# Reshaping a nanobody against a fungal A/B barrel protein

The starting design is a nanobody that rests its CDR2 and CDR3 loops against helices and strands of a stress-response A/B barrel domain-containing protein from Tremellomycetes.

Target: MNPVTHIVSFKFNAKASADDQAGLYRALLNLKDACKKDGKPYILSAKGGRQISKEPFHHDMQIGFILEFASSEDLDYYCDHDEAHQAFIKEWAVPERGICDGVVVLDFEEGWKGA

Starting nanobody: QVQLVESGGGSVQAGGSLRLSCAASGNTSSIKTWGWFRQAPGKEREGVAALVPVYDITYYADSVKGRFTVSLDNAKNTVYLQMNSLKPEDTALYYCAASPYHLWLGMGREELYHYWGQGTQVTVSA

Backbone model:
């Protein structure tokens, strides 16, 4: 089983309040505790923060998060079946909430050898 | 494998209504997002409406908002597009599409849809 790194970043809507931004931040980090598979937490770690790079290559993303999973199967469960994750998306990320305007997701396993 | 078959297209005068249906068969449990697209002569295909059941959300293009309604009958694996107050500009070939992903953004982007119907013609006369 190879660990998987899940990187996600968001662009906020221009009208999203500071409270909405802080709420999304806390709610996403809380997924480490809230997401359960067979009654047990399965997200190995979660961290996040505001975008602070001075380089211009951020594509307007304003906040980023890194979640670690023990396997691709656990990441698939998170994406496809986890009700806490689905509730987070519905409360914070869907367009009707008016909080997020964009998202970038990258998932990878370590150990790729290149060419 | 998912197959999509549209029906309900036809000709109608401006101001009229039509209801399109799209029946899915095959591995229908894999469908996470249902979409409607259209292509008018000489134009690029555009997203019209979409529905993502798990999030209870819908998407509508600005040009149809308030006039068109997307809905799903889970028991029949059939998505509908109710089109009211039709205009000549709505004349197009209408496609049903489906995605295996829960699309909470980009619901009108055709590249995110994996399965496509053959289309049904809607013609709105002045």

Residues are numbered sequentially along each chain, not by an antibody scheme. In CDR2, Val54 touches target Gln86, Tyr55 lies across target Gln86, Ile89 and Val94, and Ile57 meets target Val94 and Glu96. In CDR3, His102 leans on target Asp80, Trp104 sits among target Phe10, Ile89, Ala93 and Val103, and Leu105 covers target Pro95, Gly102 and Val103.

All structures and binding outcomes here are computed predictions, with nothing measured experimentally. Each mutant is made from, and compared with, the best design so far, called the incumbent.

## I57H

Q: What happens when histidine replaces the binder's Ile57?

A: I57H comes out behind in the prediction. His57 still touches target Val94 and hydrogen-bonds to target Glu96, but the binder's Tyr55 loses Val94. The new bond apparently does not repay the loss of an aliphatic side chain.

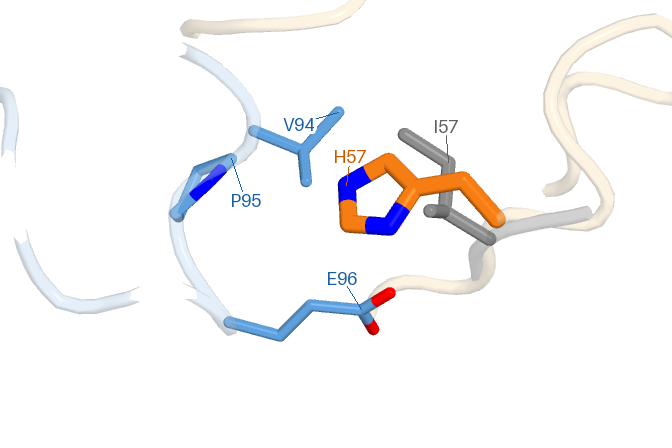
I57H beside target Val94, Pro95 and Glu96, with the old side chain gray, the new one orange and the target blue. Here and below, any dashes link polar atoms that lie close in one sampled model; the description keeps to bonds found in a majority of the models.

## V54A + Y55W + H102Q

Q: How do a trimmed side chain, a larger ring and an amide fare together?

A: V54A + Y55W + H102Q falls far behind. The nanobody can no longer be placed reliably, so no new contacts explain the result. Any of these mutations could disturb the fit around target Asp80 and Gln86.

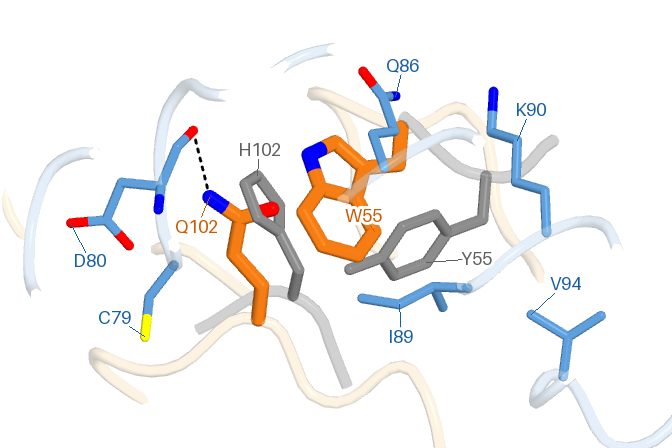
Y55W and H102Q with target Asp80, Gln86, Ile89 and Val94.

## W104V

Q: What if the binder's Trp104 shrinks to valine?

A: The prediction puts W104V behind. Val104 touches target Ile89, Ala93 and Val94 but misses the strand residues Phe10 and Val103. CDR2 also sheds contacts, although binder Lys32 gains a salt bridge to target Asp80. Spanning helix and strand probably takes tryptophan's reach.

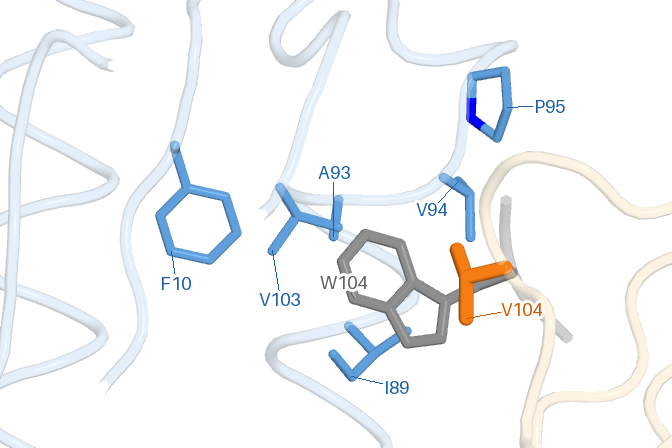
W104V among target Phe10, Ile89, Ala93, Val94 and Val103.

## I57L + L105P

Q: What comes of pairing leucine in CDR2 with proline in CDR3?

A: I57L + L105P comes out far behind, with no dependable model of the complex. Proline restricts the backbone and might pull the loop off target Gly102 and Val103, but this mutant alone cannot separate the mutations.

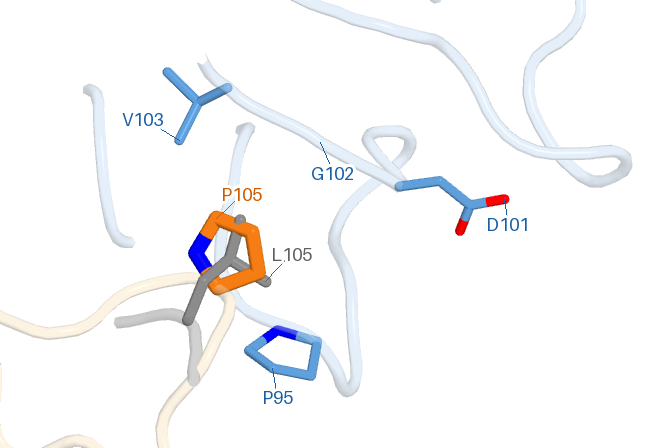
L105P near target Pro95, Gly102 and Val103.

## Y55D + L105Y

Q: Suppose the binder trades a ring for an acid, and a leucine for a ring?

A: Y55D + L105Y lands far behind, and its placement is uncertain. A charge beside the target's nonpolar Ile89 could be costly, as could extra bulk near target Gly102.

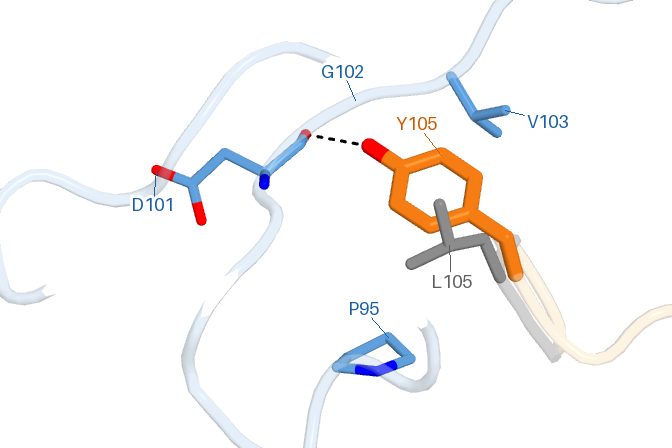
L105Y near target Pro95, Gly102 and Val103.

## W104P

Q: How does proline do in place of the binder's Trp104?

A: W104P comes out behind. Pro104 keeps only target Ile89, giving up Phe10, Ala93 and Val103, while binder Ile57 leaves target Glu96. Like valine, proline seems too small for this hydrophobic patch.

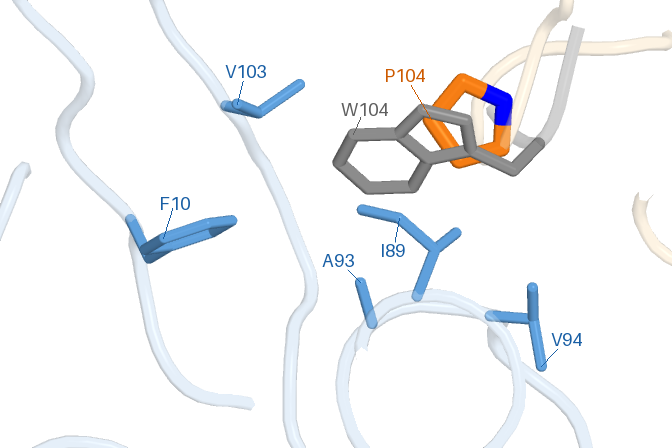
W104P among target Phe10, Ile89, Ala93 and Val103.

## V54K + T58H + L105M

Q: What do flexible lysine and methionine do alongside a new histidine?

A: V54K + T58H + L105M comes out about level, so the starting design remains the incumbent. Lys54 hydrogen-bonds to the backbone of target Asp80 and, through its own backbone, to target Gln86. His58 grazes target Glu96, and Met105 extends to target Cys100 and Asp101. Meanwhile, binder Tyr55 and His102 lose target Val94 and Asp80 respectively, so gains and losses may cancel.

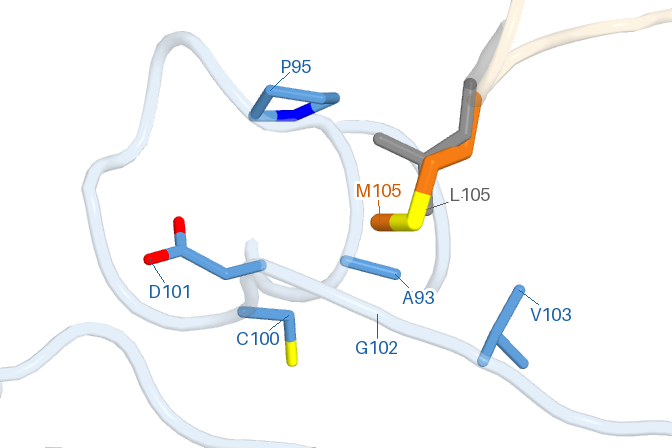
L105M with target Pro95, Cys100, Asp101, Gly102 and Val103.

## V54H + I57L

Q: And if the binder takes histidine at position 54 and leucine at 57?

A: V54H + I57L comes out ahead in the prediction and becomes the incumbent. His54 stays against target Gln86 and adds a backbone hydrogen bond to it, while Leu57 keeps target Val94 but leaves Glu96. Binder Tyr55 exchanges target Val94 for Lys90, and binder Met107 reaches target Pro95. The loops seem to settle more favorably, though neither mutation can claim the credit alone.

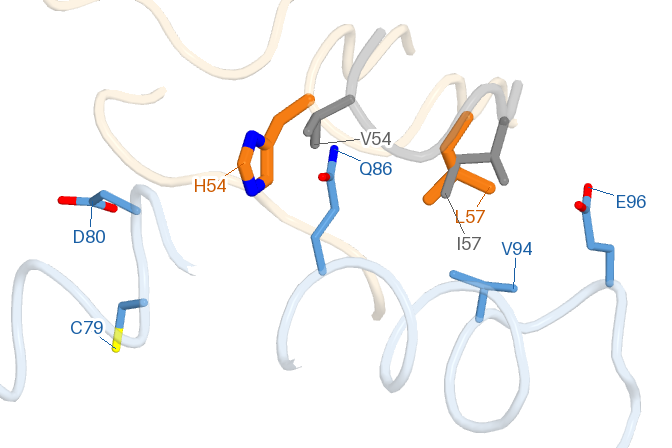
V54H and I57L with target Asp80, Gln86, Val94 and Glu96.

## H54I + Y55R

Q: What if these neighboring binder rings become isoleucine and arginine?

A: H54I + Y55R finishes far behind the new incumbent, without a trustworthy bound arrangement. The old pair lines target Gln86, Ile89 and Lys90. Arginine may sit poorly beside that lysine's positive charge, but its effect is not isolated.

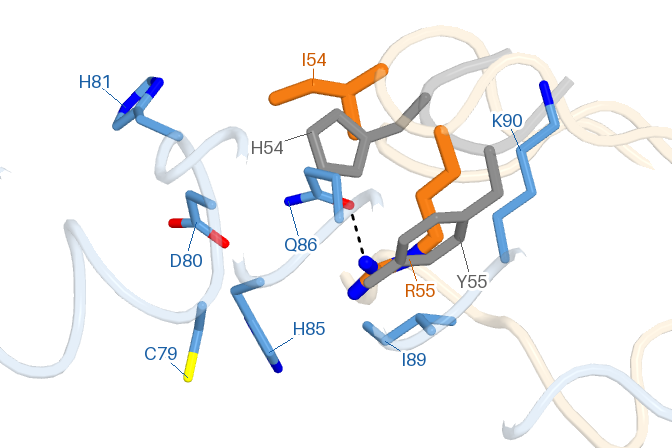
H54I and Y55R with target Asp80, Gln86, Ile89 and Lys90.

## Y55E

Q: How does a glutamate fare near the target's Lys90?

A: Y55E comes out far behind, and the prediction cannot position the nanobody with confidence. Although a salt bridge looks possible on paper, tyrosine's broad face against target Gln86, Ile89 and Lys90 probably matters more.

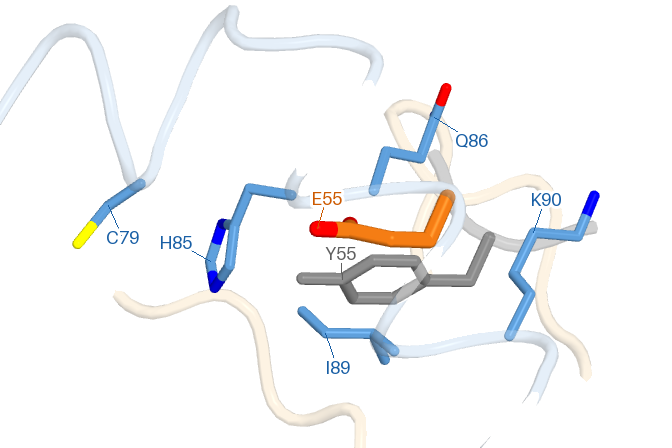
Y55E beside target Gln86, Ile89 and Lys90.

## H102E + W104V

Q: What follows when an acid accompanies valine in CDR3?

A: H102E + W104V drops far behind, leaving no reliable contacts to inspect. W104V is already unfavorable in the starting design, and Glu102 may add repulsion from target Asp80.

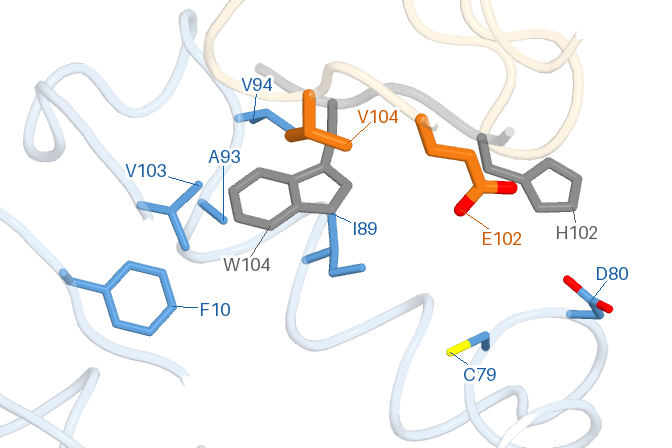
H102E and W104V with target Phe10, Asp80, Ile89 and Val103.

## H54T + W104V + M107Y

Q: Suppose the binder gives up rings at 54 and 104 and gains one at 107?

A: The prediction leaves H54T + W104V + M107Y far behind. Thr54 touches target Asp80 instead of bonding to Gln86, Val104 again misses target Phe10 and Val103, and Tyr107 only brushes target Pro95. New contacts, including a backbone hydrogen bond from binder Tyr55 to target Lys90, apparently cannot compensate.

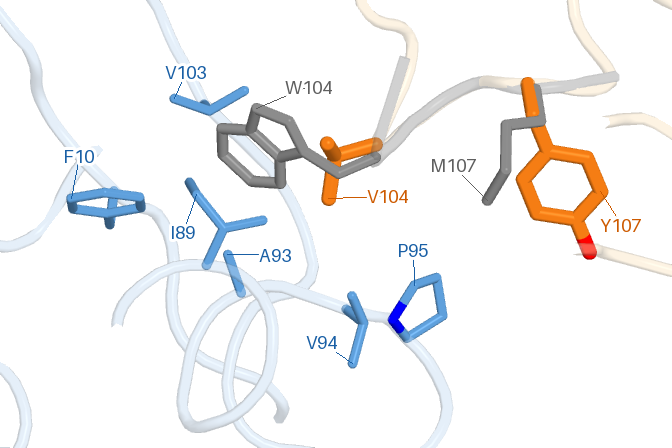
W104V and M107Y with target Phe10, Ile89, Pro95 and Val103.

## G106Y

Q: What happens when the binder's Gly106 acquires a tyrosine side chain?

A: G106Y comes out ahead and is carried forward. Glycine has no lasting contact, whereas Tyr106 lies against target Gly102 and Val103 and hydrogen-bonds to the Val103 backbone. The target's glycine likely leaves room for a ring to approach the strand.

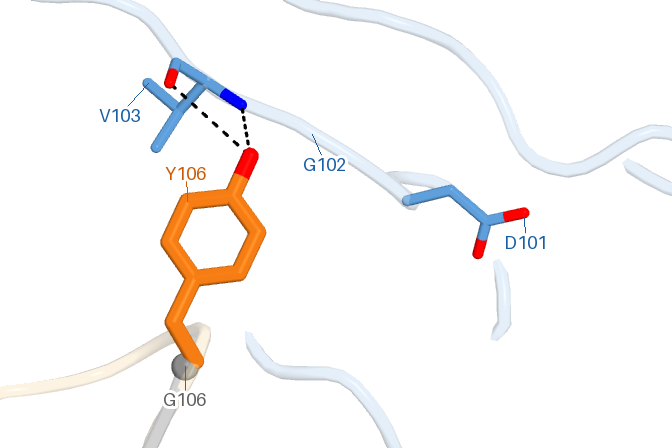
G106Y beside target Asp101, Gly102 and Val103.

## S30I + H102N + G108L

Q: How does asparagine at binder position 102 fare with new hydrophobic residues at 30 and 108?

A: S30I + H102N + G108L moves ahead in the prediction and takes over as incumbent. Asn102 keeps the hydrogen bond that His102 by now makes to target Asp80, without the ring's packing, and binder Tyr59 gains target Pro95. Neither Ile30 nor Leu108 steadily touches the target. The contacts do not clearly explain the gain or assign it to one mutation.

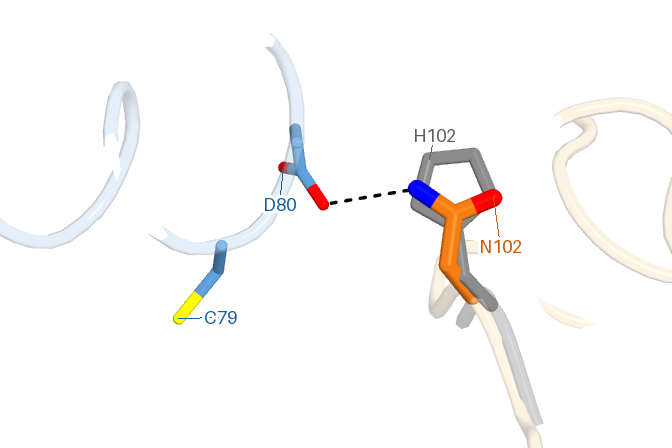
H102N beside target Cys79 and Asp80.

## Y55W + L57Y + L105F

Q: What do larger aromatic side chains do across both loops?

A: Y55W + L57Y + L105F comes out far behind. Trp55 adds a backbone hydrogen bond to target Lys90, Tyr57 bonds to target Glu96, and Phe105 spreads onto target Pro95, Cys100 and Asp101. However, binder Asn102 loses its bond to target Asp80, and binder His54 trades its packing and backbone bond with target Gln86 for a different hydrogen bond. The added bulk may shift the nanobody out of its seat.

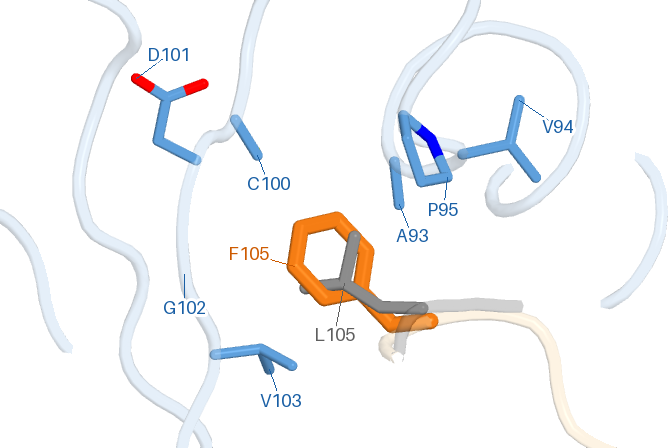
L105F with target Pro95, Cys100, Asp101, Gly102 and Val103.

## What this target wants from a binder

The best design carries S30I + V54H + I57L + H102N + G106Y + G108L. It comes out far ahead of the start in the prediction, with a confidently modelled interface.

Final nanobody: QVQLVESGGGSVQAGGSLRLSCAASGNTSIIKTWGWFRQAPGKEREGVAALVPHYDLTYYADSVKGRFTVSLDNAKNTVYLQMNSLKPEDTALYYCAASPYNLWLYMLREELYHYWGQGTQVTVSA

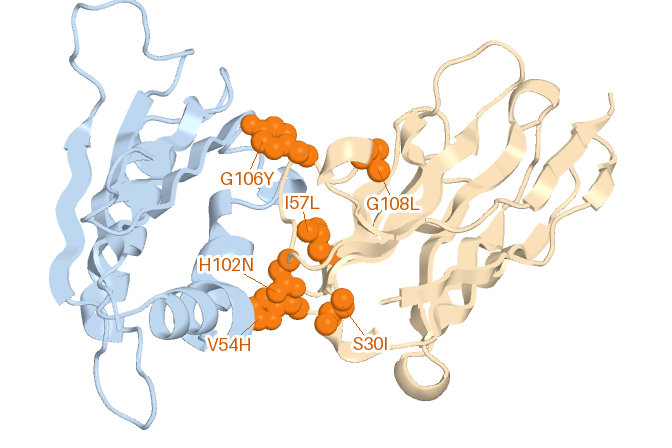
The final complex, with the target pale blue, the binder pale orange and side chains that differ from the start as orange spheres.

The predictions favor aromatic anchors on the binder: Trp104 spanning target Phe10, Ile89, Ala93 and Val103, Tyr55 along target Gln86, Ile89 and Lys90, and Tyr106 bonded to the backbone of target Val103. Around them, they favor medium-sized hydrophobic residues, with Leu57 on target Val94, Leu105 on target Gly102 and Val103, and Met107 on target Pro95. At the polar edge, His54 and Asn102 hydrogen-bond to target Gln86 and Asp80 respectively, though neither is tested alone.

The predictions disfavor shrinking binder Trp104 or putting a charge in place of Tyr55. Combined mutations suggest, less firmly, avoiding an acid at binder position 102, tryptophan at 55, and proline or aromatic rings at 105. Extra contacts do not by themselves improve predicted binding, so each should be weighed against what it displaces.